# Antibody designs against a Microthrix hemerythrin domain protein

The target was the putative hemerythrin HHE cation binding domain protein from Microthrix.

Target sequence: MCDHCGCREFAPIAELTADHEQILSMAWAIVEAVRAGRPADVDEVGRLVTLLDAHAAKEEFGLYPELMELGELTEVACAVLEEEHRTIRAALVEGHFDRREYYALSAHIEVEEMELFSAAGYEFEEPEWVEMAAVHNAVDSGDRTAERTLQ

Starting antibody Fv, numbered sequentially along each chain: VH: EVQLVESGGALVQPGRSLRLSCAASGFTLSGYRLHWVRQAPGKGLEWVSGIKGNGGKIGYADSVKGRFTISRDNAKNSLYLQVNSLRAEDTALYYCVKRRRGSPRRRRTTASYFYWGQGTLVTVSS VL: DIVMTQFPLSLPVTPGEPASISCRSSQSVLPSLGNDALDWYLQKPGQSPQLLIYLARHLASGVPDRFSGSGSGTDFTLKISRVEAEDVGVYYCMQSRETLTFGQGTRLEIK

This is the structural model for those sequences.
């Protein structure tokens, strides 16, 4: 679905897609350490949480609101996706992230790529793309302008 | 604020051509999805053609394929419909239609719907 | 193309009485995580279509709350709880999931 709509050719979606690949790769490394009986590397978990926080902010303040304004995402579905972000983050921080949480993360990402990224590719026009880019830049810069934009 | 104004409709003989225009004010047309919808006298609404804002697909109703061409001119902030080989059944009021944007506050609101111009009349009569 | 079918095509009503108009689509107009892409319009004589309901159930700005929309997927209903003289005109449902297609219209008239 996503590949047929050409949604990956838009820079904000390409960025989120790349984030998903990196997030899954890092998350799997944590699962492999736990399965091998090793404690998860605190620095690796910290880097993943930092990446996840930036990624989730871009979705929760950019992609999701823009889809909601067009009727492509309901408030209920959005709340579910946002709660999934919090649940996965908590599992990482609290040290109980294992294979079950990894598959939940993977399923969450699949919904976004198959349903939300394709909807954005078909429905977004210049104003939505401009707003997404602004949110992504604000999150990446981490300044006070980013805080106002994300509100 | 946002306004769509159609023009170029006329009384013409079968087989002739016209260029219909839709001028936008209050926003820049570039990057927006736009449609032409027509209504024959005393009849219902019929979608004619659409053009995506990001250079995406152009679509036509079967009844007008090969005869009508949708386009836009960003420098003039205008949408066009070139209507060729006109037939009596093309007699209609032609509307320009655009999706209405959501809330100005960037709050999560469900406010997406479509905005219509007043139409331009094409009459095809021998 | 998604075909939209309205019923009834003619609806004479007594002022003060309720009215109901049905719309059916040949394919679902509901995105998997979104809202039904189904709008209702009123076209009064000599005017452009005016939006009443968007996304199946949300009232457009300035529309009285005696109007309501319901349904999902393929079957939709517009209801007027108490018809007034100003409600006369032709009502259209429109889907916007793929192109724009319209029901045939329902002419509401006062008896």
């Amino acid at each position: 679905m996503c590949d047929h709509c050409g949604c990956r050719e838009f820079a904000p979606i390409a960025e989120l897609t790349a984030d998903h690949e990196q997030i899954l790769s890092m998350a799997w490394a944590i699962v492999e350490a736990v399965r091998a009986g090793r404690p998860a590397d605190v620095d690796e978990v910290g880097r993943l949480v930092t990446l996840l926080d930036a990624h989730a902010a871009k979705e929760e303040f950019g992609l999701y609101p823009e889809l909601m304004e067009l009727g492509e995402l309901t408030e209920v579905a959005c709340a579910v996706l946002e709660e999934e972000h919090r649940t996965i983050r908590a599992a990482l921080v609290e040290g109980h992230f294992d294979r079950r949480e990894y598959y939940a993360l993977s399923a969450h990402i699949e919904v976004e790529e198959m349903e939300l990224f394709s909807a954005a590719g078909y429905e977004f026009e210049e104003p939505e793309w401009v707003e997404m880019a602004a949110v992504h830049n604000a999150v990446d810069s981490g300044d006070r302008t980013a805080e106002r934009t994300l509100q | 604020e946002v306004q769509l104004v159609e023009s170029g409709g006329a009384l013409v003989q079968p087989g002739r051509s016209l260029r219909l225009s839709c001028a936008a004010s209050g926003f820049t047309l570039s990057g927006y999805r736009l449609h032409w919808v027509r209504q024959a006298p005393g009849k219902g609404l019929e979608w004619v053609s659409g053009i995506k804002g990001n250079g995406g697909k152009i679509g036509y109703a079967d009844s007008v394929k090969g005869r009508f061409t949708i386009s836009r001119d960003n420098a003039k902030n205008s949408l066009y419909l070139q209507v060729n080989s006109l037939r009596a059944e093309d007699t209609a009021l032609y509307y320009c239609v655009k999706r209405r944007r959501g809330s100005p506050r960037r709050r999560r609101t469900t406010a997406s719907y479509f905005y219509w111009g007043q139409g331009t009349l094409v009459t095809v009569s021998s | 193309d998604i075909v939209m079918t309205q019923f009834p095509l003619s609806l004479p009503v007594t002022p003060g009485e309720p009215a109901s108009i049905s719309c059916r689509s040949s394919q679902s107009v509901l995105p998997s995580l979104g809202n039904d892409a189904l709008d209702w319009y009123l076209q009064k004589p000599g005017q452009s279509p005016q939006l009443l309901i968007y996304l199946a159930r949300h009232l457009a700005s300035g529309v009285p709350d005696r109007f309501s929309g319901s349904g999902s997927g393929t079957d939709f209903t517009l209801k007027i709880s108490r018809v007034e003289a100003e409600d006369v005109g032709v009502y259209y449902c429109m889907q916007s999931r793929e192109t724009l297609t319209f029901g045939q219209g329902t002419r509401l008239e006062i008896k």

All structures were computed, and every gain, loss or tie in binding was predicted rather than measured.

## 1. Heavy 52

The computed call for alanine in place of heavy Lys52 was that binding stayed flat. The lysine, in CDR-H2, had only grazed the target's Tyr122, and alanine made no lasting contact. The antibody resettled, with heavy Arg100 taking over the salt bridge to the target's Glu128 from heavy Arg101. The starting design remained the template.

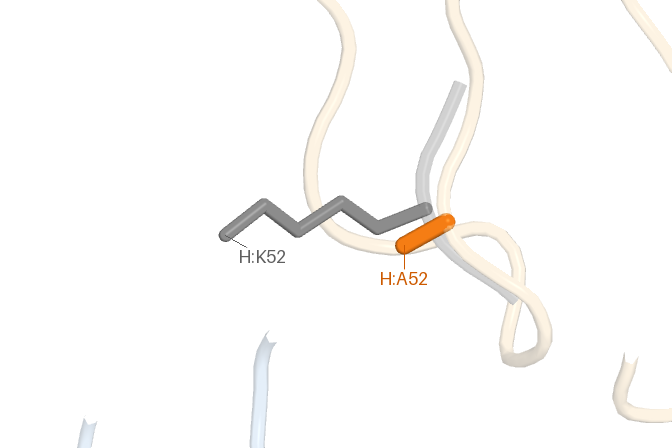
Alanine in place of heavy Lys52, with the old binder overlaid on the new pose; close-ups show old side chains gray, new ones orange and any target residues blue. Dashes in these pictures mark polar contacts in a single prediction; the text counts only contacts that most of the models share.

## 2. Heavy 108 and 109

With glycine in place of heavy Arg108 and aspartate in place of heavy Thr109, the modelled interface was plausibly as stable as before. In CDR-H3, the arginine had rested against the target's Met68 and formed a salt bridge with its Glu82, while the threonine had brushed Met68 and Glu69. Neither replacement engaged the target, so those contacts appeared dispensable. The template was kept.

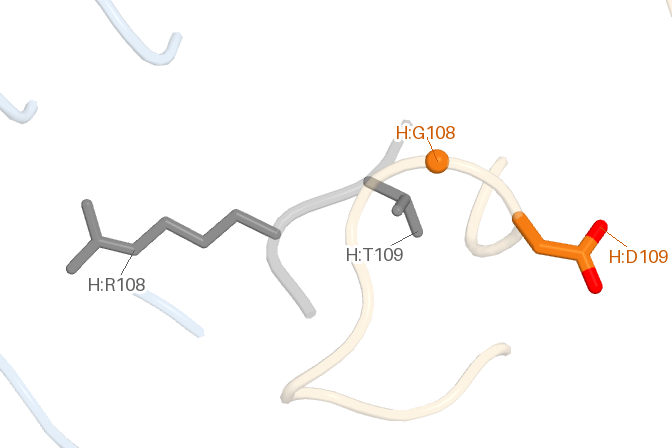
Glycine in place of heavy Arg108 and aspartate in place of heavy Thr109, with the old binder overlaid on the new pose.

## 3. Heavy 32 and 99

The model said that lysine in place of heavy Tyr32, with methionine in place of heavy Arg99, left binding intact. Heavy position 32, in CDR-H1, traded contact with the target's Pro127 for its Glu125, and methionine gave up the arginine's salt bridge to the target's Glu123. As the antibody moved, heavy Lys98 paired with that same Glu125, perhaps compensating. Neither change was retained.

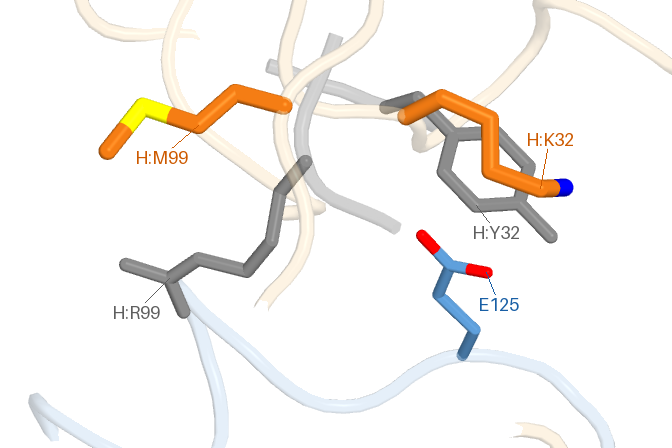
Lysine in place of heavy Tyr32 and methionine in place of heavy Arg99, with the target's Glu125 and the old binder overlaid on the new pose.

## 4. Heavy 111

With serine in place of heavy Ala111, the binder was predicted to hold the target more tightly than the template did. Alanine had only skimmed the target's Glu69, whereas serine hydrogen-bonded to it. Heavy Arg99 and Thr110 also gained hydrogen bonds to the target backbone at Glu123 and Met68, respectively. A small hydroxyl suits a neighbouring carboxylate and may have steadied this stretch of CDR-H3. This design became the template.

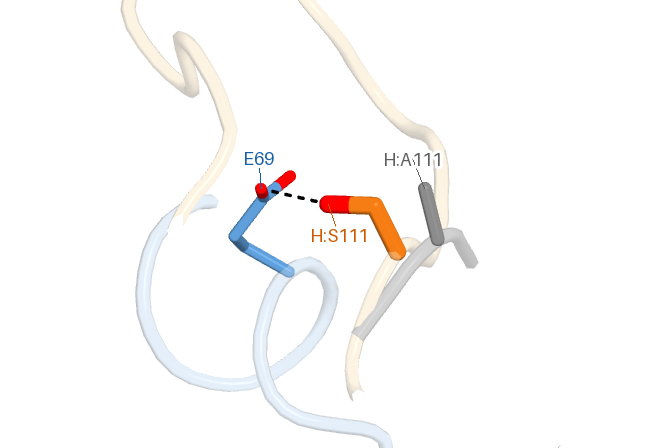
Serine in place of heavy Ala111, with the target's Glu69.

## 5. Heavy 106 and light 34

Phenylalanine in place of heavy Arg106 and aspartate in place of light Gly34 yielded a binder expected to grip far less firmly than the template. No reliable pose emerged. The arginine had made no persistent contact, but the glycine, in CDR-L1, had lain just beside the target's loop from Gly71 to Thr74. Aspartate could have crowded that loop or been repelled by its Glu72, although neither change was tested alone. Both were discarded.

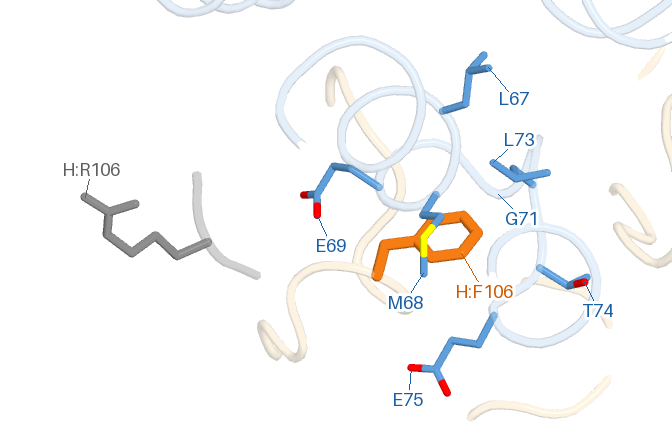
Phenylalanine in place of heavy Arg106, overlaid on the earlier pose, with the target's Leu67 to Glu69, Gly71 and Leu73 to Glu75.

## 6. Heavy 108 and 111

The predicted effect of leucine in place of heavy Arg108 and asparagine in place of heavy Ser111 was negative. The arginine's contacts with the target's Met68 and Glu82 disappeared, as did the serine's bond to its Glu69. The antibody also shifted, and heavy Arg101 lost the target's Glu66 and Pro127. Since design 2 had tolerated losing the arginine, the bulkier asparagine was the likelier cause, though unproven. The template stood.

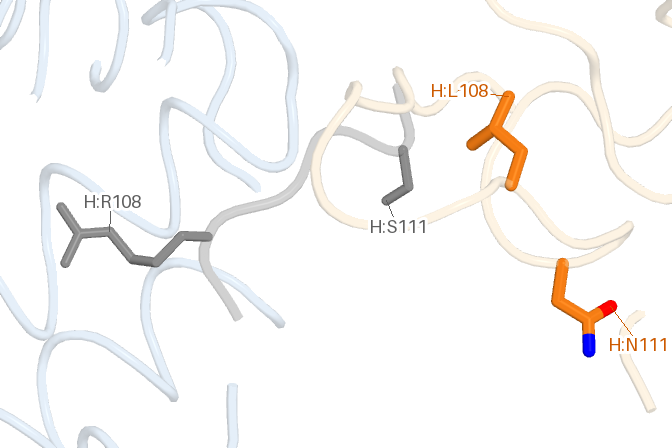
Leucine in place of heavy Arg108 and asparagine in place of heavy Ser111, with the old binder overlaid on the new pose.

## 7. Light 30 and 37

For glutamine in place of light Leu30 and lysine in place of light Ala37, the computed call was that binding went sharply up. Neither original residue had engaged the target, nor did the glutamine. The lysine, however, hydrogen-bonded to the target's Leu70 backbone, lay against its Gly71 and formed a salt bridge with its Glu72. Elsewhere, heavy Gly53 gained a backbone bond to the target's Glu125, while heavy Arg99 released its Glu123.

A long, positive side chain suits an acidic loop with accessible backbone, making lysine the probable contributor, though it was never isolated. Both changes entered the template.

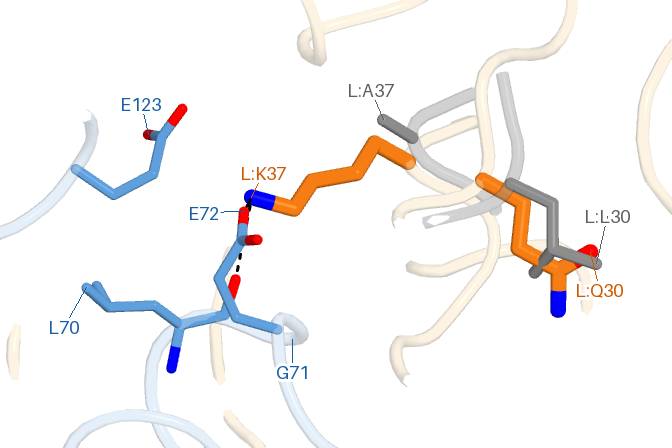
Lysine in place of light Ala37 and glutamine in place of light Leu30, with the target's Leu70, Gly71, Glu72 and Glu123.

## 8. Heavy 109 and light 55

After isoleucine in place of heavy Thr109 and glycine in place of light Leu55, the modelled interface was plausibly less stable. Isoleucine settled against the target's Glu69, while glycine lost the faint touch that the CDR-L2 leucine had made with its Gly71. Heavy Ser111 and Arg108 lost their bonds to the target's Glu69 and Glu82, although heavy Arg99 regained its Glu123. These mixed contacts did not identify a cause, and both changes were dropped.

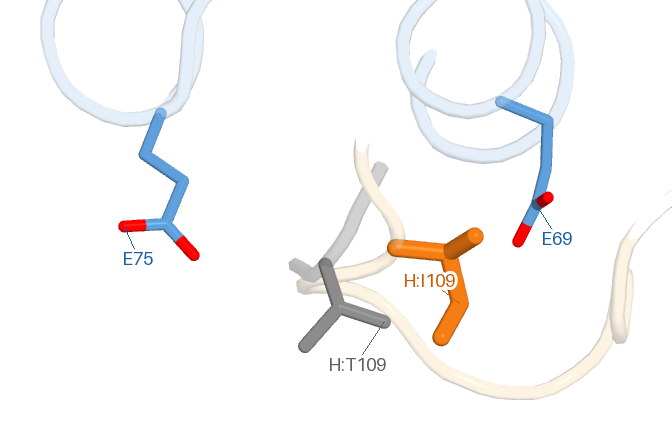
Isoleucine in place of heavy Thr109, with the target's Glu69 and Glu75.

## 9. Heavy 31 and 109

According to the model, tyrosine in place of heavy Gly31 and valine in place of heavy Thr109 preserved binding. Tyrosine lay against the target's Glu126 and Pro127, which glycine had scarcely reached, and the valine backbone bonded to its Glu75. Heavy Ser111 and Arg108 lost the same bonds as in design 8, so those losses alone probably did not explain that decline. The template was unchanged.

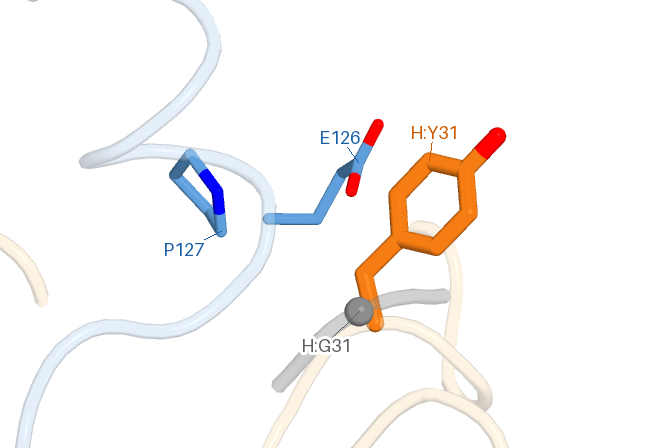
Tyrosine in place of heavy Gly31, with the target's Glu126 and Pro127.

## 10. Heavy 107 and light 55

With valine in place of heavy Arg107 and asparagine in place of light Leu55, the binder was expected to hold on about as tightly as the template. Heavy position 107 made no lasting contact either way, and asparagine lost the leucine's glancing touch on the target's Gly71. Leucine therefore seemed inessential there, whatever glycine had done in design 8. Neither change was carried forward.

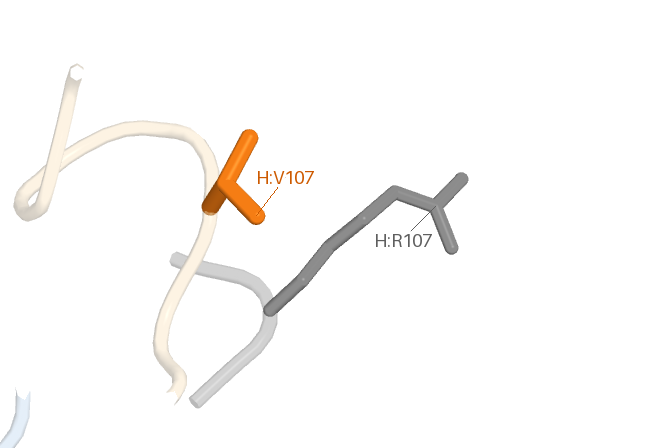
Valine in place of heavy Arg107.

## 11. Light 32

Arginine in place of light Ser32 gave a binder predicted to grip just as firmly as the template. The serine's hydrogen bond to the target's Glu115 became a salt bridge with added side-chain contact. The cost of desolvating and ordering an arginine may have cancelled the attraction. Serine stayed.

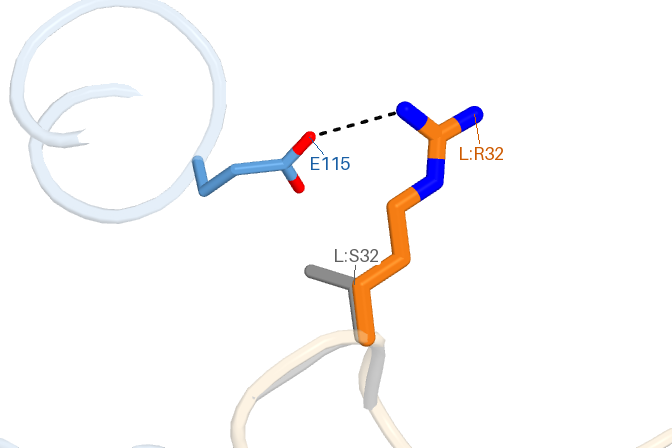
Arginine in place of light Ser32, with the target's Glu115.

## 12. Heavy 31

The computed effect of tyrosine in place of heavy Gly31, this time alone, was neutral. The ring again met the target's Glu126 and Pro127, but the extra contact brought no evident benefit. This suggested that the valine in design 9 had also been roughly neutral. Glycine stayed.

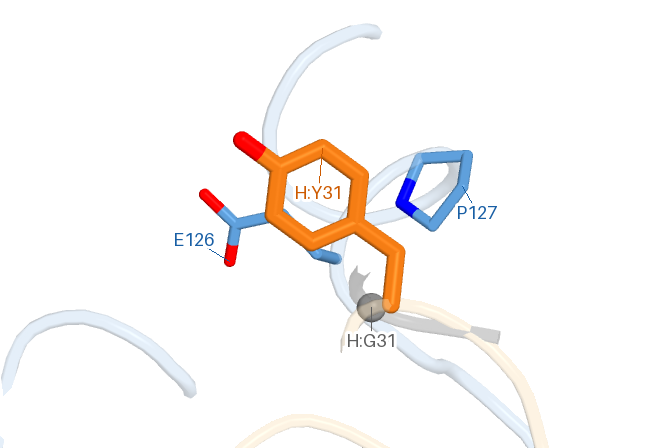
Tyrosine in place of heavy Gly31, with the target's Glu126 and Pro127.

## 13. Light 32 and 33

The predicted call for phenylalanine in place of light Ser32 and proline in place of light Leu33 was that binding went sharply down. The model could not place the antibody reliably. Serine had bonded to the target's Glu115, while leucine had paired backbone to backbone with its Thr74 and nestled against its Ala77 and Glu115. Phenylalanine offers no comparable hydrogen bond, and proline lacks an amide hydrogen and constrains the backbone. Either could have disrupted CDR-L1, and both were rejected.

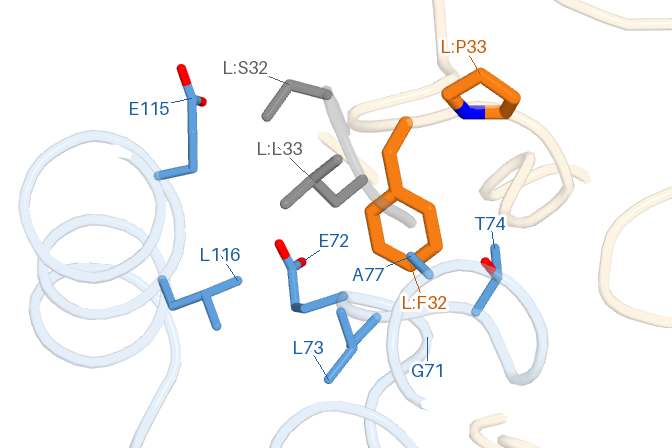
Proline in place of light Leu33 and phenylalanine in place of light Ser32, overlaid on the earlier pose, with the target's Gly71 to Thr74, Ala77, Glu115 and Leu116.

## 14. Heavy 33 and 112

With lysine in place of heavy Arg33 and proline in place of heavy Ser112, the modelled interface was plausibly as stable as before. Arginine had formed salt bridges with the target's Glu123 and Glu125 and bonded to its Tyr122 backbone, whereas lysine only brushed Glu125. Proline lost the serine's hold on the target's Leu70. Heavy Pro104 gained contact with the target's Pro65, Glu66 and Glu69, but the contacts did not clearly explain the tolerance. The template was kept.

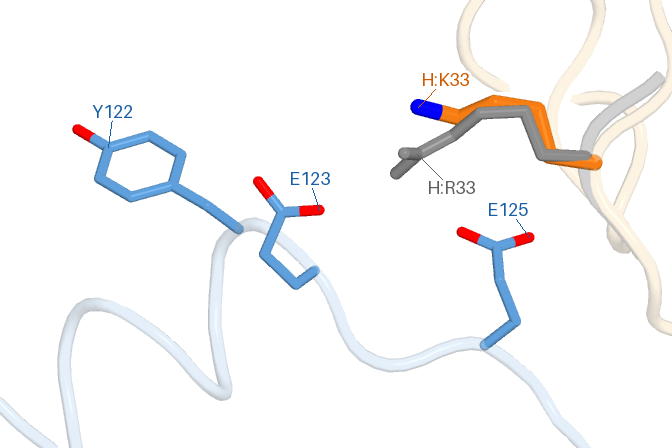
Lysine in place of heavy Arg33, with the target's Tyr122, Glu123 and Glu125.

## What the predictions favor

Design 7 was the best overall, carrying heavy Ser111, light Gln30 and light Lys37. Its interface was modelled with confidence, and it was predicted to bind far better than the start.

Final sequence: VH: EVQLVESGGALVQPGRSLRLSCAASGFTLSGYRLHWVRQAPGKGLEWVSGIKGNGGKIGYADSVKGRFTISRDNAKNSLYLQVNSLRAEDTALYYCVKRRRGSPRRRRTTSSYFYWGQGTLVTVSS VL: DIVMTQFPLSLPVTPGEPASISCRSSQSVQPSLGNDKLDWYLQKPGQSPQLLIYLARHLASGVPDRFSGSGSGTDFTLKISRVEAEDVGVYYCMQSRETLTFGQGTRLEIK

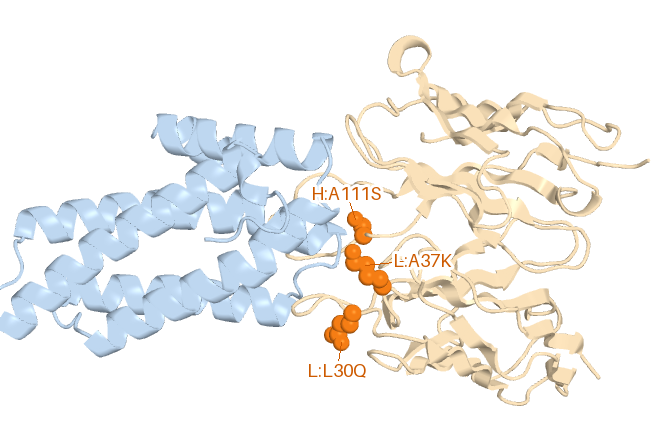
The final complex, with the target pale blue, the binder pale orange and side chains differing from the start as orange spheres.

The predictions favored polar partners for the target's stretch from Met68 to Thr74: a small hydroxyl at heavy 111 for Glu69, and a long, positive side chain at light 37 for Glu72 and the Leu70 backbone. Light Leu33 and Asn35 paired with the same stretch through their backbones, and light 32 accepted serine or arginine opposite the target's Glu115.

Heavy Arg33, Arg101 and Arg108 met other target glutamates, but individual salt bridges often appeared expendable. Neither a new salt bridge at light 32 nor aromatic contact at heavy 31 improved predicted binding.

The predictions argued most strongly for preserving CDR-L1 at light 32 to 34. Phenylalanine, proline and aspartate at those respective positions appeared in the worst designs, although always alongside another change. Asparagine at heavy 111 and the pairing of heavy Ile109 with light Gly55 also looked best avoided.